The target is a toxin from Ekhidna, or possibly one domain of it: MGLNEGYILSEPAENDLDDIFFYSLQYGDKPAVDYQEKLISTFKRLGKYPNSGITRDDIRKGLRQTISEKHAIFYRIRDGYVFILRILHHSRDVERYF

The starting antibody Fv, with VH and VL each numbered sequentially, is: VH: QVQLQESGPGLVKPSETLSLTCTVSGGSRYSEPSKRGWIRQPPGKGLEWIGSISFIGNTIYNPSLKSRVTISVDTSKNQFSLKMNSMTAADTAVYYCARLSRFNDSSDPTITIRVFEYWGQGTLVTVSS VL: QSALTQPPSVSGAPGQRVAISCTGSSADIDSIIYFHWYQQLPRTAPKLLIYGNSNRPSGVPDRFSGSQSGTSASLVITGLQPEDEADYFCQSTDTFNGLHVFGTGTKVTVL

Backbone model:
Amino acid sequence: MGLNEGYILSEPAENDLDDIFFYSLQYGDKPAVDYQEKLISTFKRLGKYPNSGITRDDIRKGLRQTISEKHAIFYRIRDGYVFILRILHHSRDVERYF
Amino acid sequence: QVQLQESGPGLVKPSETLSLTCTVSGGSRYSEPSKRGWIRQPPGKGLEWIGSISFIGNTIYNPSLKSRVTISVDTSKNQFSLKMNSMTAADTAVYYCARLSRFNDSSDPTITIRVFEYWGQGTLVTVSS
Amino acid sequence: QSALTQPPSVSGAPGQRVAISCTGSSADIDSIIYFHWYQQLPRTAPKLLIYGNSNRPSGVPDRFSGSQSGTSASLVITGLQPEDEADYFCQSTDTFNGLHVFGTGTKVTVL
Repeated sequence: MGLNEGYILSEPAENDLDDIFFYSLQYGDKPAVDYQEKLISTFKRLGKYPNSGITRDDIRKGLRQTISEKHAIFYRIRDGYVFILRILHHSRDVERYF
Repeated sequence: QVQLQESGPGLVKPSETLSLTCTVSGGSRYSEPSKRGWIRQPPGKGLEWIGSISFIGNTIYNPSLKSRVTISVDTSKNQFSLKMNSMTAADTAVYYCARLSRFNDSSDPTITIRVFEYWGQGTLVTVSS
Repeated sequence: QSALTQPPSVSGAPGQRVAISCTGSSADIDSIIYFHWYQQLPRTAPKLLIYGNSNRPSGVPDRFSGSQSGTSASLVITGLQPEDEADYFCQSTDTFNGLHVFGTGTKVTVL
């Protein structure tokens, strides 16, 4: 998904997205859909502007980060594409995932 | 206990589209997000993964088949489907639907492993004029 | 995508040890590859035997074990029994891109 828009979701990021949507359903179908659309909109913006996120080389060389709502989106740029690596709640200890 | 059952025609003419449905029963729709997939096996030969679909509908396809495969879900009926265009005799096979279970790596719990744990019984699809 | 390579057949007498190799996977720098094994009895669907290289699902005897070395995997059956006569398939999963690749299959014959 997102290949035509300059981004690719990794399997871990796809699992994160599924988990976020599943968790959000407890607040209703519409809030879950709205939140997912905000995340996807951010992926599209990253695909268009790959360097817009901050660098996080302190965690892993080449790692970048941007924030969408309550989640940090971690990605890298490879072969002209943005690879979404993880979508982690901002309270998480990021270094465990990298 | 989760059960899967394939349904659809057993005979398809060359160049036509295969359409199969998998019905899932015995599981909870709210227990965890699940992934689902299709695998095929030509008679007397090995297994070939066709594609998978995530809980929210994201698809990943075997690159060798991607141009002619579509997998979709209907959560209201606990079903997911396979469409494969331009069938040829080489596509004659038993087609299995499956559900992927989620496991964490024992040495690194932040790594999720998706594994084909639950399989349908399979349905033979023959492509013949 | 090429299938993973397995020997076409292996055989052993009851009580013996057999091993099945699985080779041919490749990994991207971002990829972590895991291997799984399935047992397939005649005219039945595959049954998960080993997942995540070495883990056994509940109900699978401990005489079945799996391991990984580099881009290769191995299934070992100790104490071979007549009911172990089946086809065995390895399968790799790339946990980064979600792609799955099955092996060519191995027929285990119990003499």

All structures and outcomes described here are computed predictions, and no binding has been measured.

## Candidate 1: VH K35->H

Predicted binding strength for the VH K35->H variant is far lower than for the starting design, which remains the reference. In CDR-H1, the lysine forms salt bridges with target E11 and E14 and a hydrogen bond with target N15. With histidine, the binder cannot be placed reliably. A shorter, mostly neutral side chain probably cannot serve this acidic stretch of helix.

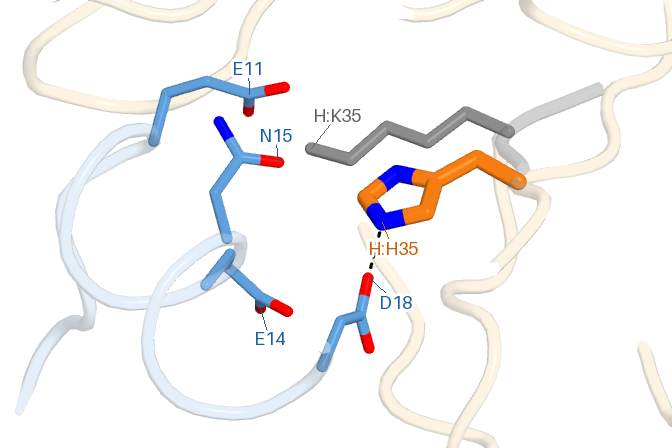
VH K35->H is shown with the old side chain in gray, the new one in orange, and target E11, E14, N15 and D18 in blue. Dashes in these pictures mark polar contacts in a single prediction; the description keeps to bonds found in a majority of the models.

## Candidate 2: VL F96->W

The VL F96->W variant is predicted to lose affinity and is set aside. The CDR-L3 phenylalanine lies against target S10, F83 and L85 and shares a backbone hydrogen bond with target E11. Tryptophan instead meets target R60, G62, L63, R76 and L85 in a shifted pose, and VH K35 loses its salt bridge to target E11. The larger ring may not fit the original site.

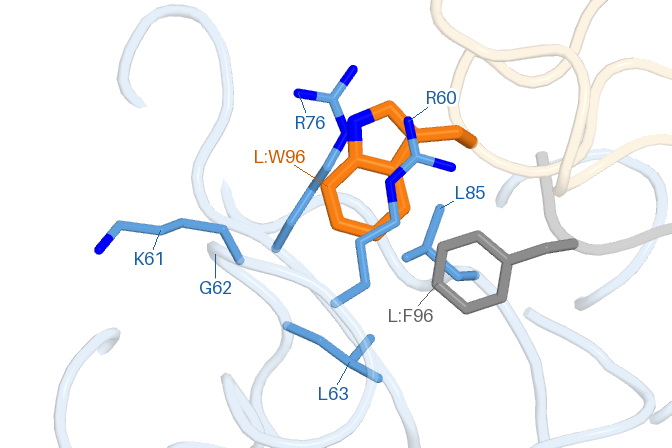
VL F96->W is shown near target R60, G62, L63, R76 and L85, with the old binder overlaid on the new pose.

## Candidate 3: VL G98->Q

With VL G98->Q, binding is expected to increase relative to the reference. The CDR-L3 glycine only grazes target E11, whereas glutamine rests against target S10 and E11 and hydrogen-bonds to the backbone of target L9. Its long, polar side chain plausibly fills unused space. Elsewhere, VH gains hydrogen bonds to target E14 and N15, although some packing is lost. This variant becomes the reference.

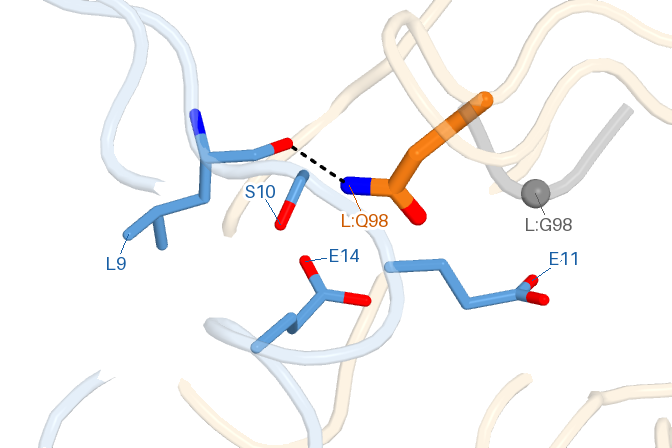
VL G98->Q is shown beside target L9, S10, E11 and E14.

## Candidate 4: VL T95->F

For the VL T95->F variant, we would expect binding to be much weaker than the reference's, and threonine is kept. Both residues at this CDR-L3 position contact target E11 and P12 and make the same backbone hydrogen bond to target E11. The contacts therefore do not explain the loss.

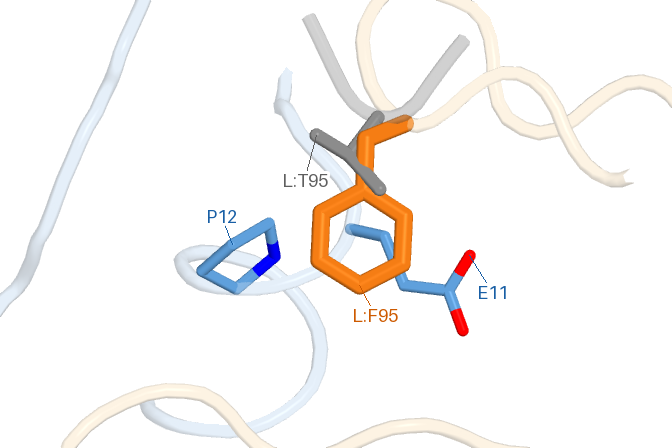
VL T95->F is shown beside target E11 and P12.

## Candidate 5: VH P33->Y

There is reason to expect that VH P33->Y makes binding much weaker, so the reference stands. The CDR-H1 proline sits against target D18 and F22, while tyrosine meets target F21. The binder moves, separating VH S54 from target E14 and VH I56 from target L17, and breaking a backbone hydrogen bond between VH T110 and target R86. In this background, accommodating the ring appears to cost more than it returns.

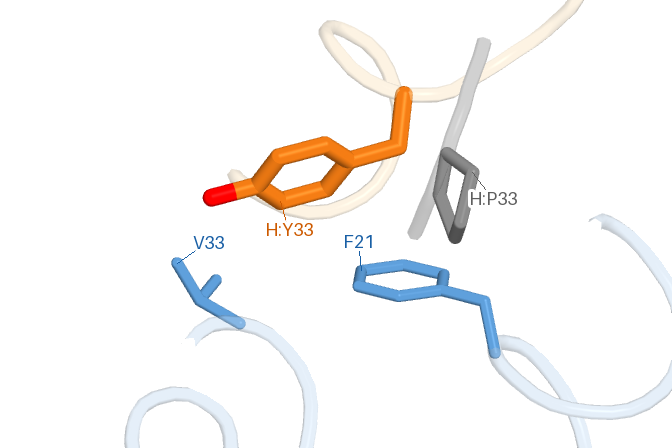
VH P33->Y is shown near target F21 and V33, with the old binder overlaid on the new pose.

## Candidate 6: VH R102->E

Modelled binding strength for the VH R102->E variant is far lower than for the reference, and the edit is dropped. The CDR-H3 arginine contacts target N15 and forms a salt bridge with target D19. The glutamate variant yields no dependable complex, probably because the edit replaces attraction to the acidic helix with repulsion.

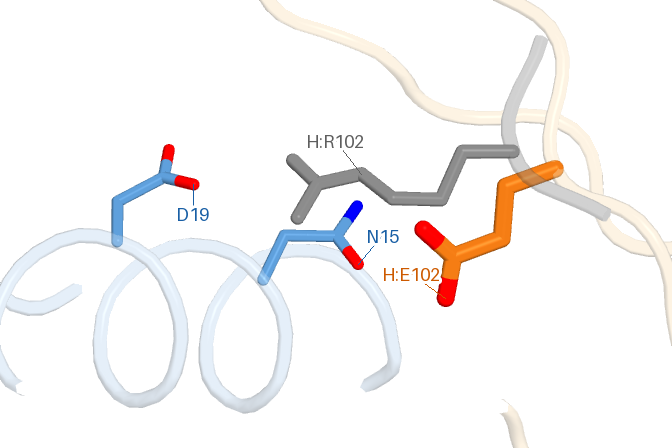
VH R102->E is shown with target N15 and D19.

## Candidate 7: VL D30->V

The VL D30->V variant loses much of its predicted affinity and is not retained. The CDR-L1 aspartate forms salt bridges with target R76 and R78, whereas valine makes only marginal contact with target R76. This basic patch seems to favor a negative charge, which a small hydrophobic side chain cannot supply.

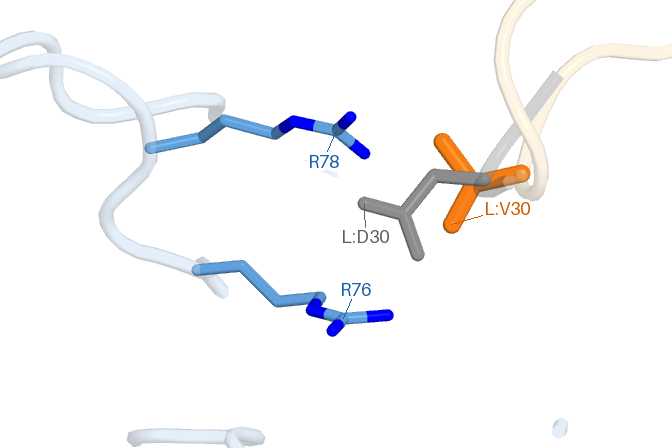
VL D30->V is shown with target R76 and R78.

## Candidate 8: VH N58->Y

Once VH N58->Y is introduced, binding is expected to increase relative to the reference. The CDR-H2 asparagine hydrogen-bonds to target E14. Tyrosine exchanges this for packing against target Y7, I8 and L9 and a hydrogen bond to the backbone of target L9. A ring tipped with a hydroxyl likely suits a segment that offers both nonpolar surface and accessible backbone. The edit joins VL G98->Q in the reference.

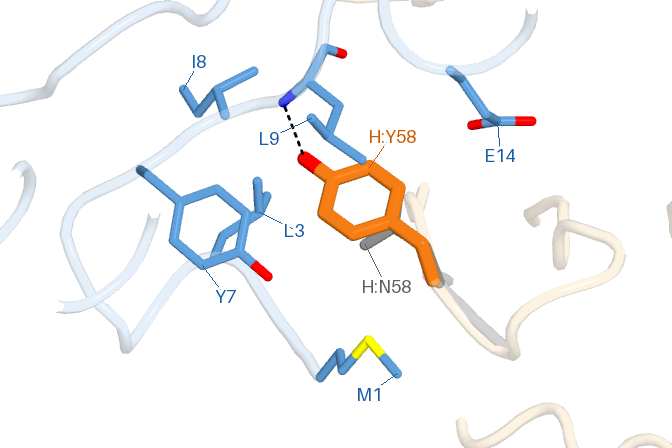
VH N58->Y is shown among target M1, L3, Y7, I8, L9 and E14.

## Candidate 9: VH P33->Y

For VH P33->Y on the updated reference, we would expect stronger binding, and the edit is carried forward. Where proline contacts target D18 and F22, tyrosine now lies across target F21, F22 and L25 and hydrogen-bonds to target D29. The pose adjusts so that VH R29 bonds to the backbone of target L25 and forms a salt bridge with target D29, while some packing on target E14 and F22 is lost elsewhere.

This variant differs from candidate 5 only by VH N58->Y, so the effect of the edit depends on that position. VH Y58 may provide an anchor that lets the second tyrosine settle on the hydrophobic patch.

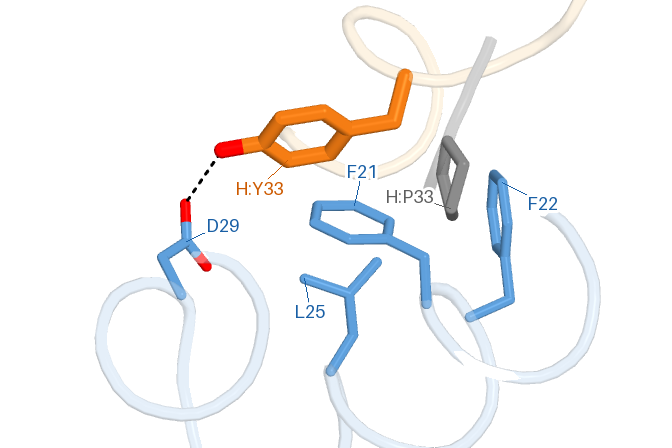
VH P33->Y is shown near target F21, F22, L25 and D29, with the old binder overlaid on the new pose.

## Candidate 10: VH E32->R

VH E32->R is expected to make binding weaker, leaving the reference unchanged. The CDR-H1 glutamate has no consistent target contact, and arginine only brushes target D29. As the binder shifts, target D29 loses its salt bridge with VH R29 and its hydrogen bond with VH Y33. An added positive charge seems to offer little when the nearby acid already has partners.

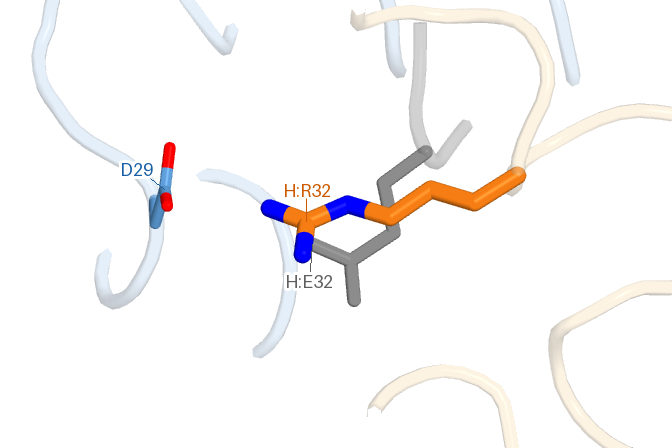
VH E32->R is shown with target D29.

## Candidate 11: VL F96->L

Computed binding strength for the VL F96->L variant is lower than for the reference, so phenylalanine stays. The ring now rests on target P12, whereas leucine contacts target F83 in an altered pose that separates VH Y33 from target L25 and D29. Since the larger tryptophan also fares worse, the preference may reflect the shape of phenylalanine more than hydrophobicity alone.

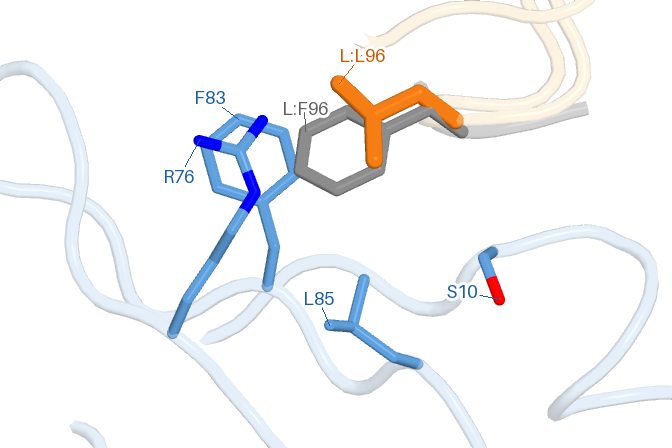
VL F96->L is shown near target S10, R76, F83 and L85, with the old binder overlaid on the new pose.

## Candidate 12: VH Y58->S

The VH Y58->S variant is predicted to lose affinity sharply and is discarded. In the reference, tyrosine contacts target M1, L9 and E14 and hydrogen-bonds to the backbone of target L9. With serine, no reliable arrangement emerges. Serine retains a hydroxyl but lacks the reach and surface of the ring, consistent with an anchoring role for tyrosine.

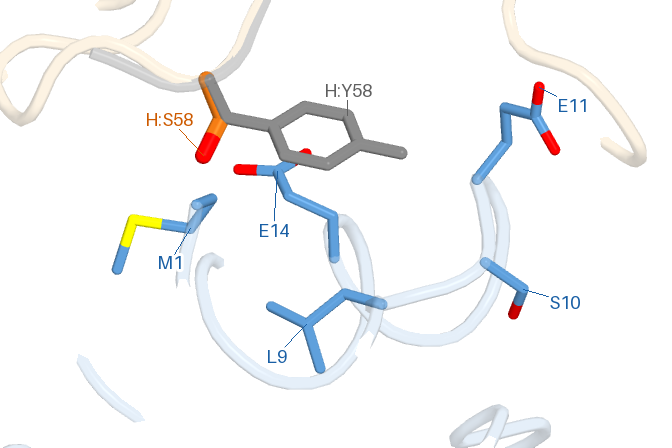
VH Y58->S is shown near target M1, L9, S10, E11 and E14, with the variant overlaid on the earlier pose.

## Candidate 13: VH Y33->F

With VH Y33->F, binding is expected to decrease relative to the reference, and tyrosine is retained. Phenylalanine still meets target F21 and F22 but loses target L25 and D29, and the pose changes. Because the edit removes only the hydroxyl, the hydrogen bond to target D29 probably helps hold CDR-H1 in position.

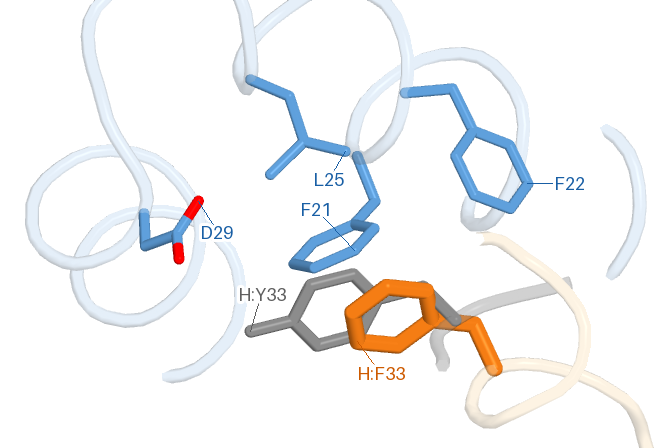
VH Y33->F is shown with target F21, F22, L25 and D29.

## Candidate 14: VH G57->E

For the VH G57->E variant, we would expect weaker binding than the reference's, so glycine remains. This CDR-H2 position goes from no stable target contact to glancing contacts with target M1, G2 and L3. The binder repositions, gaining packing on target Q36 and I40 but losing the bonds from VH R29 to target L25 and D29. The exchange appears unfavorable, and the loop may also need the flexibility of glycine.

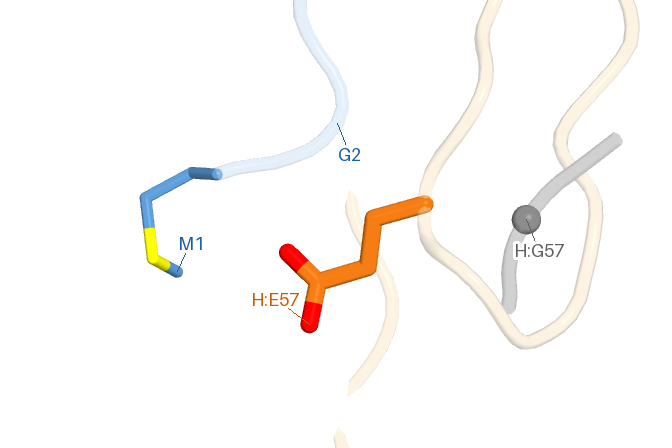
VH G57->E is shown beside target M1 and G2.

## Candidate 15: VH D108->Y

There is reason to expect that VH D108->Y makes binding much weaker, and the edit is not adopted. The CDR-H3 aspartate forms a salt bridge with target R96, while tyrosine finds no lasting partner. The accompanying shift also detaches VH Y33 from target D29. The charge pair may thus help orient the whole binder.

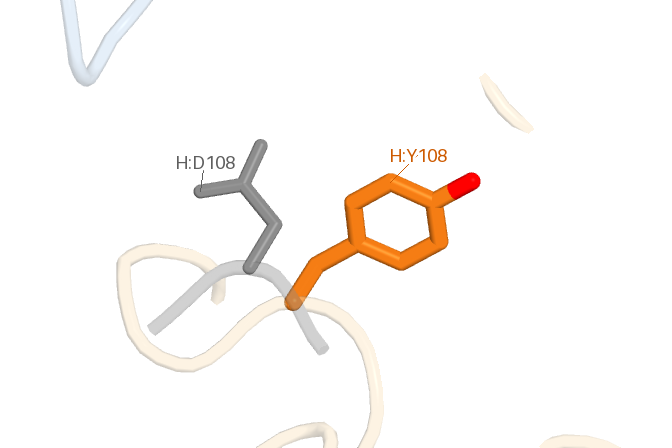
VH D108->Y is shown with the old binder overlaid on the new pose and no target residue close enough to draw.

## Candidate 16: VL N97->Y

Predicted binding strength for the VL N97->Y variant is far lower than for the reference, which is kept. The CDR-L3 asparagine scarcely reaches target E11, whereas tyrosine lies against target F83. The binder moves, and the hydrogen bonds from VH R29 to target L25 and from VH Y33 to target D29 disappear. The new aromatic contact seems not to compensate, although similar losses accompany milder declines and do not explain the size of this one.

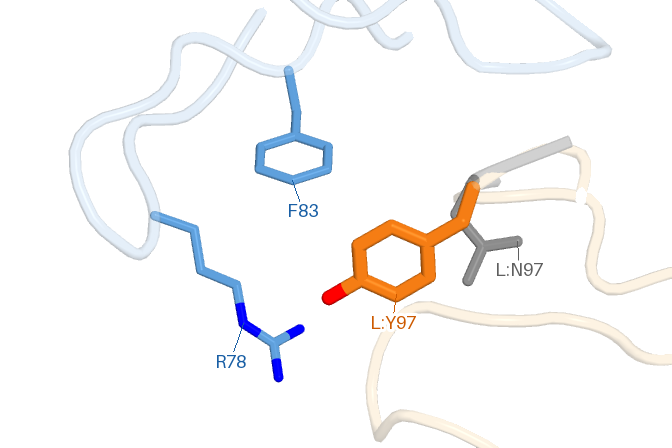
VL N97->Y is shown near target R78 and F83, with the old binder overlaid on the new pose.

## Final design and predicted preferences

The best design combines VL G98->Q, VH N58->Y and VH P33->Y. Its interface is modelled with confidence, and it is predicted to bind far more strongly than the starting design.

Its sequence is: VH: QVQLQESGPGLVKPSETLSLTCTVSGGSRYSEYSKRGWIRQPPGKGLEWIGSISFIGYTIYNPSLKSRVTISVDTSKNQFSLKMNSMTAADTAVYYCARLSRFNDSSDPTITIRVFEYWGQGTLVTVSS VL: QSALTQPPSVSGAPGQRVAISCTGSSADIDSIIYFHWYQQLPRTAPKLLIYGNSNRPSGVPDRFSGSQSGTSASLVITGLQPEDEADYFCQSTDTFNQLHVFGTGTKVTVL

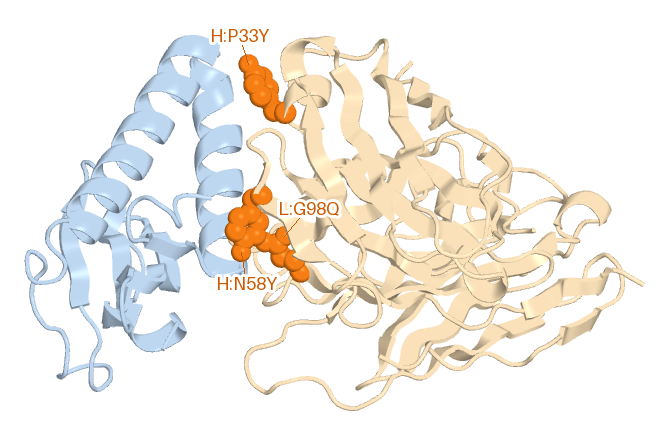
The final complex is shown with the target in pale blue, the binder in pale orange, and the side chains that differ from the start as orange spheres.

The predictions favor positive charge against the target helix bearing E14, N15, D18 and D19. VH K35, VH R102 and the untested VH R114 supply it. Basic target sites call for acids: VH D108 pairs with target R96, and VL D30 pairs with target R76 and R78 in earlier poses, though it is not among the final contacts.

Tyrosines that both pack and hydrogen-bond are favored on either side of the acidic center. VH Y58 engages target M1 and L9, and VH Y33 spans target F21, F22, L25 and D29, helping only once VH Y58 is present. In CDR-L3, the predictions favor a long polar side chain at VL Q98, which ends up bonded to target E11, E14 and N15, alongside the original VL T95, VL F96 and VL N97.

They disfavor removing or reversing paired charges, trimming either tyrosine, adding aromatic bulk to CDR-L3, and placing arginine at VH 32 or glutamate at VH 57. New peripheral contacts are expected to be a poor trade when they draw VH R29 and VH Y33 away from target L25 and D29.